Engineer: The target is NrdI, an SPbeta prophage-derived protein from Bacillus subtilis. The site is largely helical, bordered by strands and loops.

Target: MTYESKTGNVKRFVKALQQEFDVEAIEITDDTIINQEFIHITYTIGFGEVPERTLSFINKNKNKIRGVAVSGNKVWGDNYGLAGDKLSAKFHTPLLLKFELSGTKQDLQKIIQEVQLIDKHNTKLDQAQ

Starting nanobody: QVQLQESGGGLVQPGGSLRLSCAASGFKSRLGTESWVRQAPGEGREWVSDILVFNGRTFYADSVKGRFTIARDNVKNTLYLLMDSLKSDDTAVYYCARKASIFFGSRTGYYDHWGQGTQVTVSS

Structure prediction before any mutation:
Amino acid sequence: MTYESKTGNVKRFVKALQQEFDVEAIEITDDTIINQEFIHITYTIGFGEVPERTLSFINKNKNKIRGVAVSGNKVWGDNYGLAGDKLSAKFHTPLLLKFELSGTKQDLQKIIQEVQLIDKHNTKLDQAQ
Amino acid sequence: QVQLQESGGGLVQPGGSLRLSCAASGFKSRLGTESWVRQAPGEGREWVSDILVFNGRTFYADSVKGRFTIARDNVKNTLYLLMDSLKSDDTAVYYCARKASIFFGSRTGYYDHWGQGTQVTVSS
């Protein structure tokens, strides 16, 4: 998976995922290259805006993105996690999870289940492998 | 590394029961989906049932709902398919299959590993 974090909330969530499930993660930079299918985890700027680095990264890799998750703060009301809705609509990719701040244990379980359900819905039985 | 081996197939009368087993070894992750897939003679593969390894959630094809039960023994690392009320059109080779999570580079839409299959024949 890939992620972008500003205040450490997303980074803490990703570290909790890594500790529980031993998943690999890349914190993106402006020059990050990815050559496999991925999930991206990001945060919300201001009143529901998408971080610029995240937008640029996903646009370069839109054929390989399979879902997004977003951190937010419920004090923003209707703008809570709106960056995830914007990314989902723009790139036609599932919004897997909105989580508050660093997320909960239930949020970790939810994103794992959502990712496995993506794989179930897309399985091809008669393709060579 | 990863090995899947089915067993428990055989000949059974209509209305009978069988339990299939799939012994798994070499997996390093608690994530992924384990499945039963069947293939009747001269036909394509048909998905039968899934279980999510991490939380045990199950899914069934409409053709087997209420008759088949998927289960997993996490201690033995063994997948089961309990088949009840068997019909002649359940006759097939039954495969266990597994895919890892996308978090480990598994390609969506493909199983990473397949067993060799076990024959189930439902005949009067």

Analyst: Structures and outcomes here are all computed predictions, not measurements. Numbering is sequential along each chain, without an antibody scheme. Each step edits the binder and is compared with the baseline, the best design so far.

Engineer: Binder Asn55 in CDR2 hydrogen-bonds to target Gln113, and Ile102 in CDR3 rests on target Glu37, Phe38, Ile39, Arg66 and Val115. Does N55G+I102P help or harm predicted binding?

Analyst: Neither, really, so the baseline stays. Gly55 loses the hydrogen bond, and Pro102 meets target Asp119 instead. New framework contacts with the target's tail may compensate.

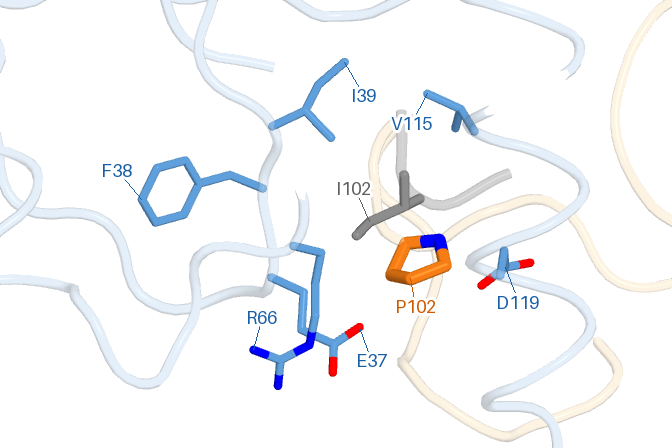
I102P, old side chain gray and new orange, with target Glu37, Phe38, Val115 and Asp119 in blue. Here and below, any dashes link polar atoms that lie close in one sampled model; some don't hold up in repeat predictions, and the text doesn't count them.

Engineer: Binder Phe59 lies against target Leu117 and Lys120, and Phe104 against target Asp22 and Val23. Does F59Q+F104D raise, lower or preserve predicted binding?

Analyst: Lowers it sharply, leaving no reliable pose. Replacing both rings with polar groups probably costs hydrophobic burial.

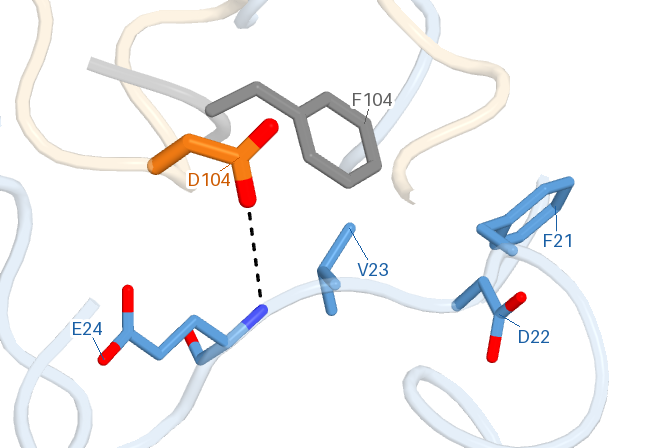
F104D beside target Phe21, Asp22, Val23 and Glu24.

Engineer: Binder Phe54 covers target Phe21, Gln109, Ile112 and Gln113, while Gly105, next to Phe104, grazes target Gln36. With F54V+F104L+G105K, would modelled binding get stronger?

Analyst: No, it would weaken greatly. No trustworthy placement emerges, so contacts cannot show which edit is responsible.

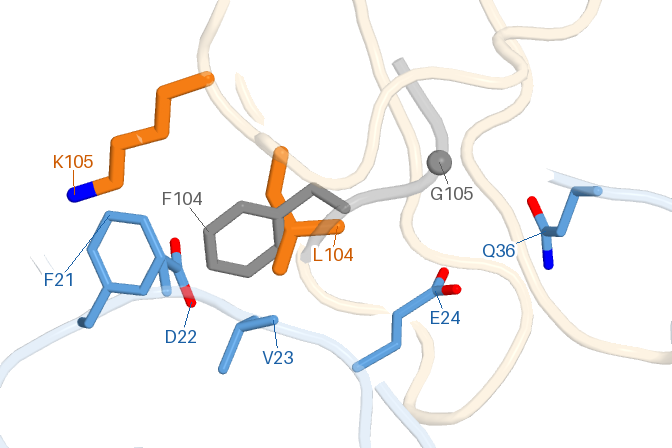
F104L+G105K with target Asp22, Val23 and Gln36.

Engineer: Binder Leu31 in CDR1 touches target Phe21 and Ile112, Val53 has no stable contact, and Phe104 still meets target Asp22 and Val23. With L31V+V53L+F104L, would predicted binding suffer?

Analyst: Yes, badly, and the pose becomes uncertain. All three positions stay hydrophobic, which suggests shape matters too.

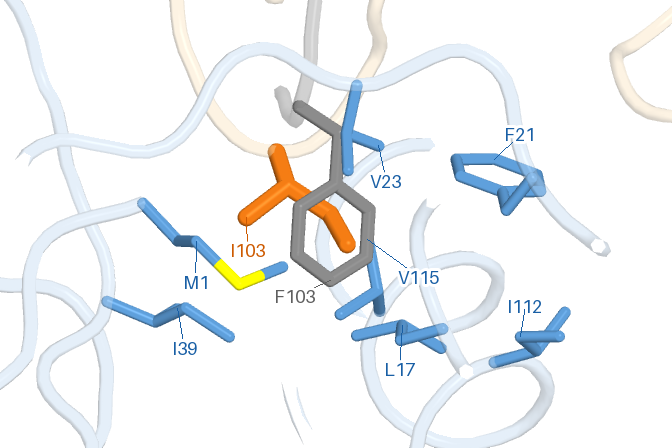
F103I among target Met1, Val23, Ile112 and Val115.

Engineer: Binder Ser29 has no lasting contact, and Phe59 sits on target Leu117 and Lys120.

Analyst: That sequence of steps skips one, so here is the order restored: F59M+F103I comes before L31V+V53L+F104L, both from the starting design. Binder Phe103 originally touches target Met1, Val23, Ile112 and Val115, and replacing it together with Phe59 leaves predicted binding far short of the baseline, with no dependable pose. Neither set of edits is kept.

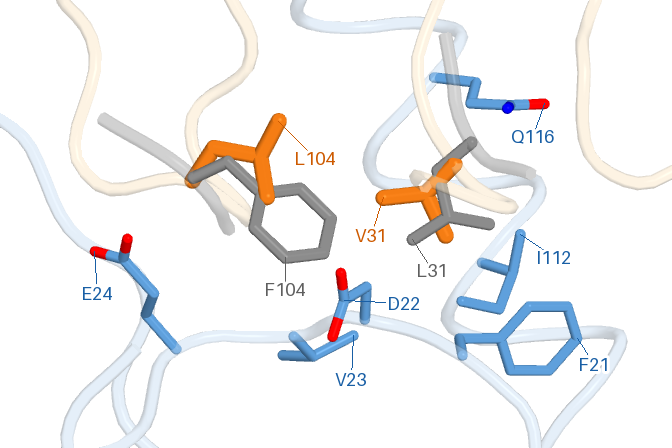
L31V+F104L with target Phe21, Asp22, Val23 and Ile112.

Engineer: Then does S29F+F59R help or harm predicted binding?

Analyst: Harms it severely, with no convincing pose. Arginine may be repelled by target Lys120, though the added ring at binder position 29 could also contribute.

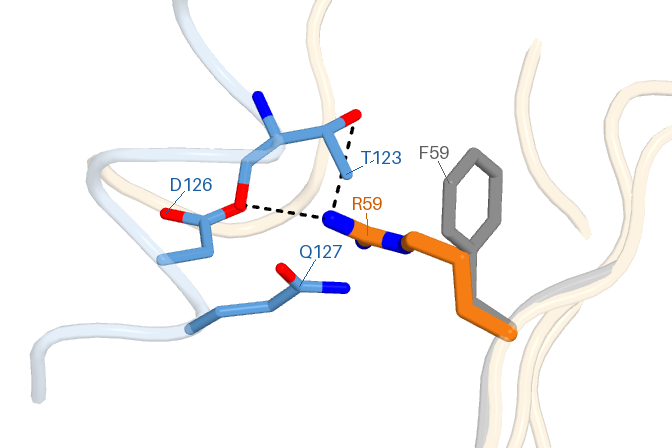
F59R, with the old binder overlaid on the new pose, near target Thr123, Asp126 and Gln127.

Engineer: Binder Ala100 has no stable contact, while Phe103 and Phe104 cover the patch around target Val23. Does A100G+F103L+F104L raise, lower or preserve predicted binding?

Analyst: Raises it, and this becomes the baseline. Leu103 touches target Met1, Val23, Ile39 and Val115, Leu104 keeps target Val23, and Gly100 brushes target Asp119. Glycine may let the loop seat the smaller leucines, but no edit is isolated.

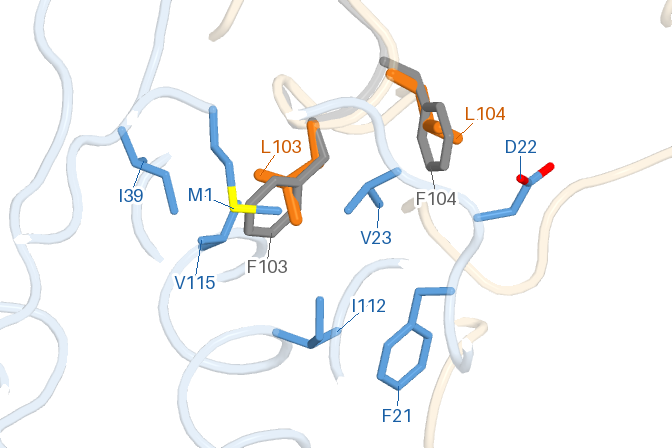
F103L+F104L with target Met1, Val23, Ile39 and Val115.

Engineer: Binder Asn55 still bonds to target Gln113, and Arg107 only skims target Glu37. With N55Q+R107L, would modelled binding get stronger?

Analyst: No, it would weaken. Gln55 hydrogen-bonds to target Gln116, but binder Phe54 loses target Gln109, and binder Phe59 loses target Leu117. The longer side chain may displace CDR2.

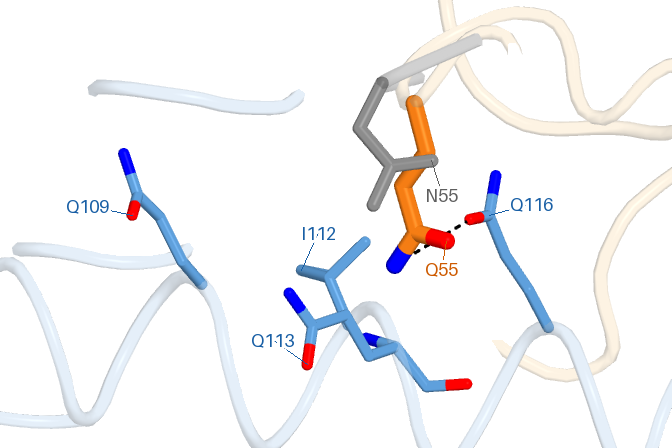
N55Q with target Gln109, Ile112, Gln113 and Gln116.

Engineer: Binder Phe54 now touches target Phe21, Gln109 and Ile112, and Ile102 touches target Arg66 and Val115. With F54V+I102S, would predicted binding suffer?

Analyst: Yes, heavily, and no pose is credible. Shrinking hydrophobic side chains in two loops together may leave too little to hold the binder.

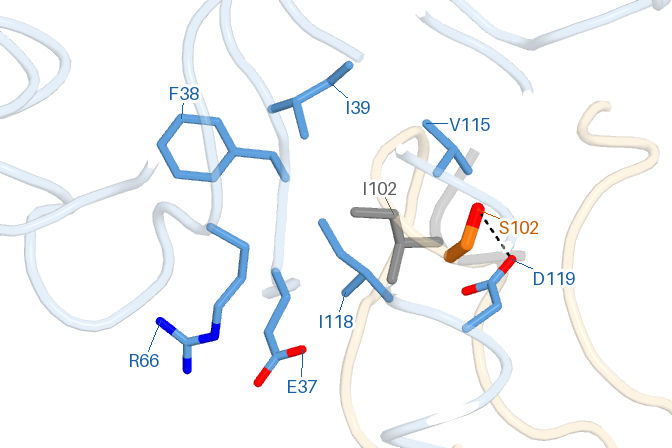
I102S with target Phe38, Arg66, Val115 and Asp119.

Engineer: N55G+R107S replaces the asparagine bonded to target Gln113 and the arginine near target Glu37. Does it retain, exceed or fall short of the baseline's predicted binding?

Analyst: Exceeds it, and both edits carry forward. Gly55 has no stable contact, and Ser107 hardly reaches target Glu37. However, binder Phe54's backbone now bonds to target Gln116, and binder Leu103's to the backbone of target Glu24. Smaller side chains may let the loops settle closer.

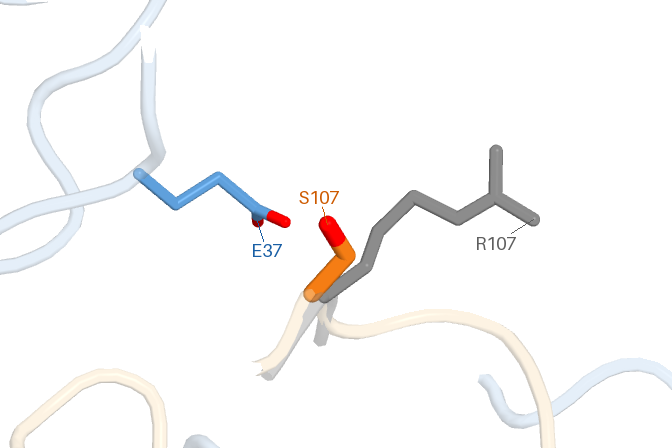
R107S beside target Glu37.

Engineer: Binder Leu31 rests on target Phe21 and Ile112. Binder Ile102 touches target Phe38 and Val115, with its backbone bonded to target Asp119. Does L31V+I102S help or harm predicted binding?

Analyst: Harms it. Val31 keeps its partners and adds target Gln116. Ser102 gains a side-chain hydrogen bond to target Asp119 but gives up the hydrophobic packing, which seems the likelier cost.

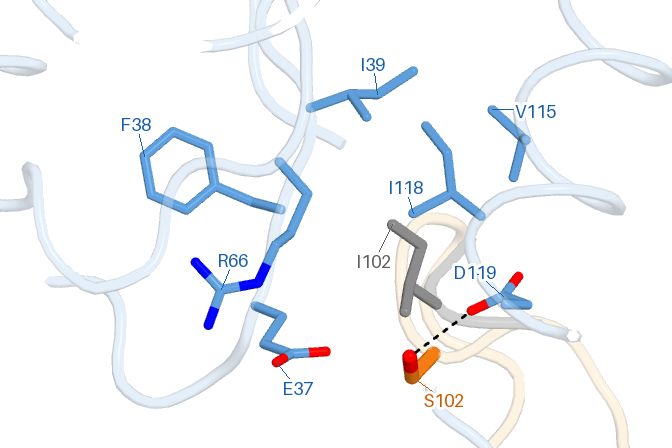
I102S with target Phe38, Val115, Ile118 and Asp119.

Engineer: Binder Leu52 leans on target Gln116, and Gly100 just reaches target Asp119. Does L52Q+G100Y raise, lower or preserve computed binding?

Analyst: Lowers it greatly, without a reliable pose. Tyrosine may crowd a position suited to small residues, or glutamine may pack less well than leucine.

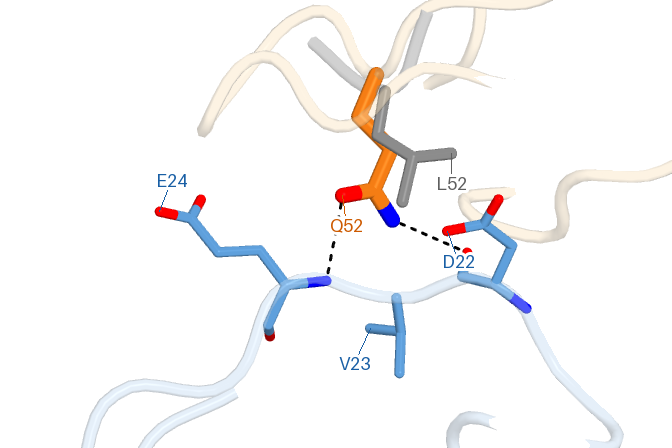
L52Q, with the old binder overlaid on the new pose, near target Asp22, Val23 and Glu24.

Engineer: Binder Leu31 and Phe54 share target Phe21 and Ile112, and the ring also reaches target Gln109 and Gln113. With L31V+F54V, would predicted binding get stronger?

Analyst: Yes, it would, giving a new baseline. Both valines touch target Phe21 and Ile112. Val54 also lies against target Gln116, keeping the backbone bond, and binder Leu52 gains target Leu117. Both edits appear in earlier losing steps, so their value probably depends on the surrounding residues.

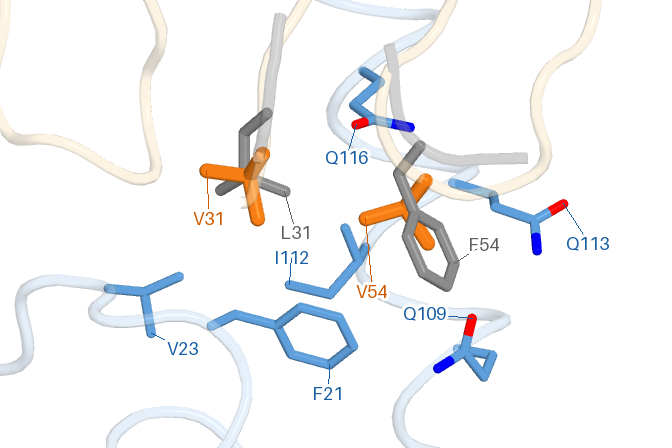
L31V+F54V with target Phe21, Ile112 and Gln116.

Engineer: Binder Val53 grazes target Gln116. Binder Lys99 lies against target Thr123 and the like-charged Lys120. With V53N+K99W, would predicted binding suffer?

Analyst: Yes, greatly. Asn53's backbone bonds to target Gln116, and Trp99 meets target Asp119 and Thr123. But the pose shifts, and binder Gly32 loses its bond to target Gln116. The added bulk may outweigh any relief from repulsion.

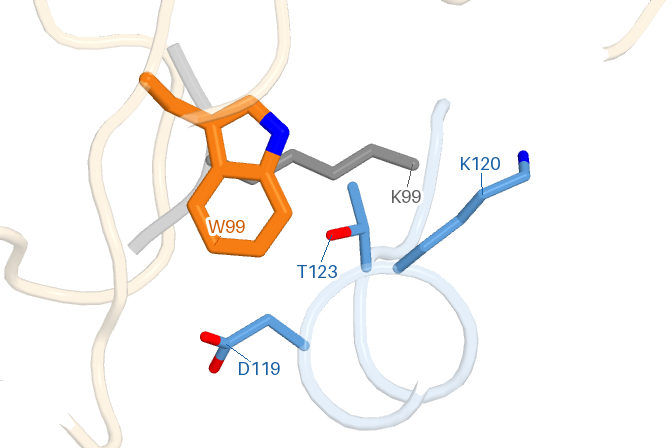
K99W with target Asp119, Lys120 and Thr123.

Engineer: Binder Val31 sits on target Phe21 and Ile112, and Ser101 hydrogen-bonds to target Asp119. Does V31E+S101N retain, exceed or fall short of the baseline's modelled binding?

Analyst: Falls far short, and the pose moves. Glu31 keeps the packing and bonds to target Asp22's backbone, but approaches its negative charge. Asn101 trades the hydrogen bond for contact with target Val115. Repulsion and the lost bond may both matter.

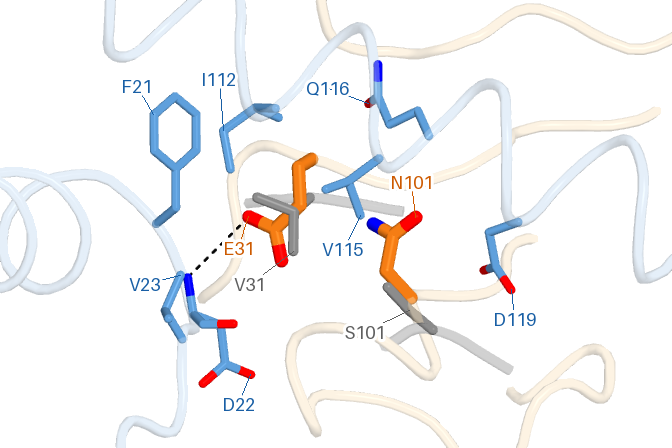
V31E+S101N with target Phe21, Asp22, Val115 and Asp119.

Engineer: Binder Ile102 contacts target Glu37, Phe38, Arg66 and Val115. Binder Val53 skims target Gln116, and Tyr110 skims target Thr123 and Lys124. Does V53L+I102S+Y110E help or harm predicted binding?

Analyst: Harms it. Leu53 and Glu110 remain peripheral, while Ser102 again swaps packing for a side-chain bond to target Asp119. The pose shifts, and binder Leu103 loses target Val23 and Glu24, suggesting a loosened CDR3.

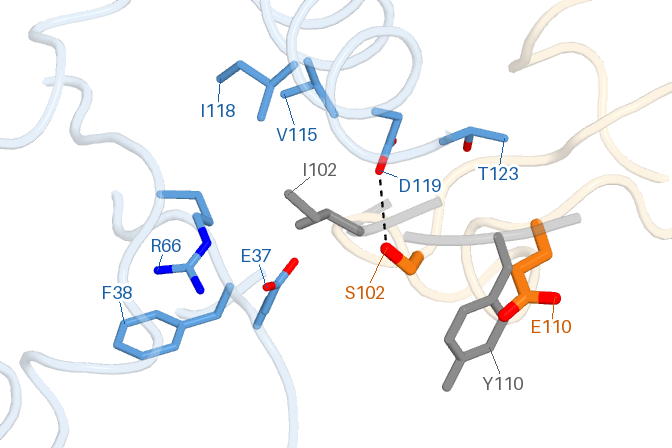
I102S+Y110E with target Phe38, Val115, Asp119 and Thr123.

Engineer: Beside the lightly engaged Tyr110, binder Tyr111 rests on target Thr123 and Leu125. Does Y110Q+Y111Q raise, lower or preserve predicted binding?

Analyst: Lowers it. Gln110 bonds to target Glu37's backbone, but binder Thr108 loses its bond to that residue, and Gln111 has no lasting contact. The new polar contacts apparently cannot cover these losses.

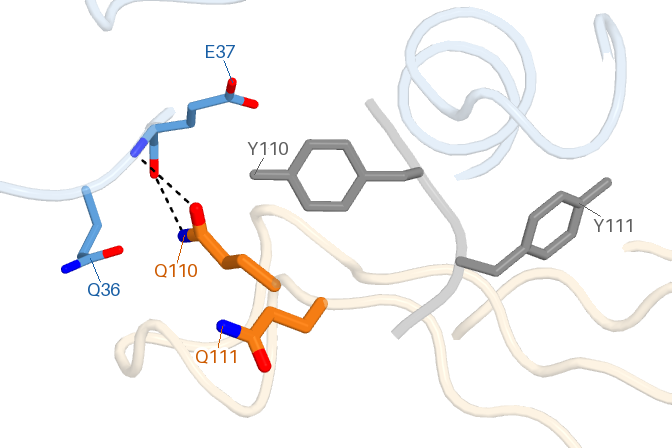
Y110Q+Y111Q, with the old binder overlaid on the new pose, near target Gln36 and Glu37.

Engineer: Binder Val31 touches target Phe21 and Ile112, Gly32's backbone bonds to target Gln116, and Ser101 bonds to target Asp119. With V31L+G32Y+S101H, would modelled binding get stronger?

Analyst: No, it would weaken sharply. Leu31 and Tyr32 preserve their positions' contacts, while His101 turns to target Ile112, Val115 and Gln116. Binder Asp50 loses its salt bridge to target Lys120, and binder Val54 loses target Phe21. Crowding is a plausible cause.

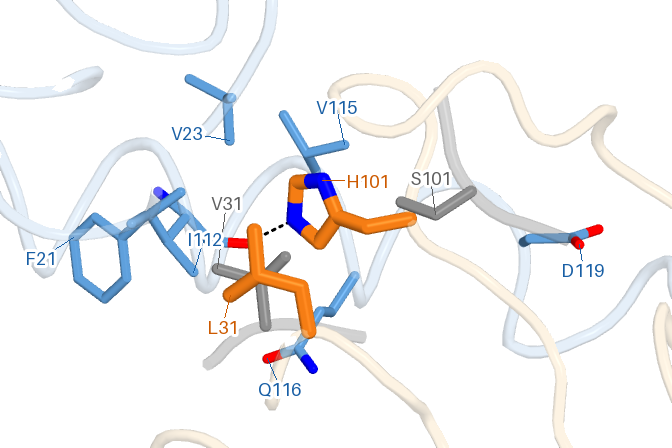
V31L+S101H with target Phe21, Ile112, Val115, Gln116 and Asp119.

Engineer: Which design is best overall?

Analyst: The one carrying L31V+F54V+N55G+A100G+F103L+F104L+R107S. Its predicted binding is far better than the start's, and its interface is modelled with confidence.

Final sequence: QVQLQESGGGLVQPGGSLRLSCAASGFKSRVGTESWVRQAPGEGREWVSDILVVGGRTFYADSVKGRFTIARDNVKNTLYLLMDSLKSDDTAVYYCARKGSILLGSSTGYYDHWGQGTQVTVSS

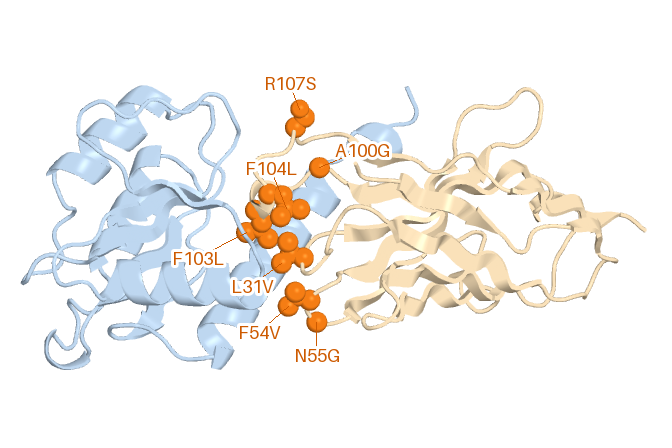
The final complex, target pale blue and binder pale orange, with side chains that differ from the start as orange spheres.

Engineer: What does this target want from a binder?

Analyst: The predictions favor compact hydrophobic side chains at the centre. Binder Val31 and Val54 share target Phe21 and Ile112, binder Ile102 covers target Phe38 and Val115, and binder Leu103 meets target Met1 and Val23. Further along, binder Leu52 and Phe59 cover target Leu117, and binder Tyr111 joins framework Val37 and Arg45 around target Leu125.

They also favor well-placed polar partners: the backbones of binder Gly32 and Val54 for target Gln116, binder Ser101 for target Asp119, binder Thr108 for target Glu37, and binder Asp50 for target Lys120. Small residues at binder positions 55, 100 and 107 seem to help the loops fit.

They disfavor combinations that put serine at binder position 102, remove the ring at 59 or 111, add bulk at 99 to 101, or bring an acid near target Asp22. Every step combines edits, so these preferences are inferences, and the same edit can fare differently in different company.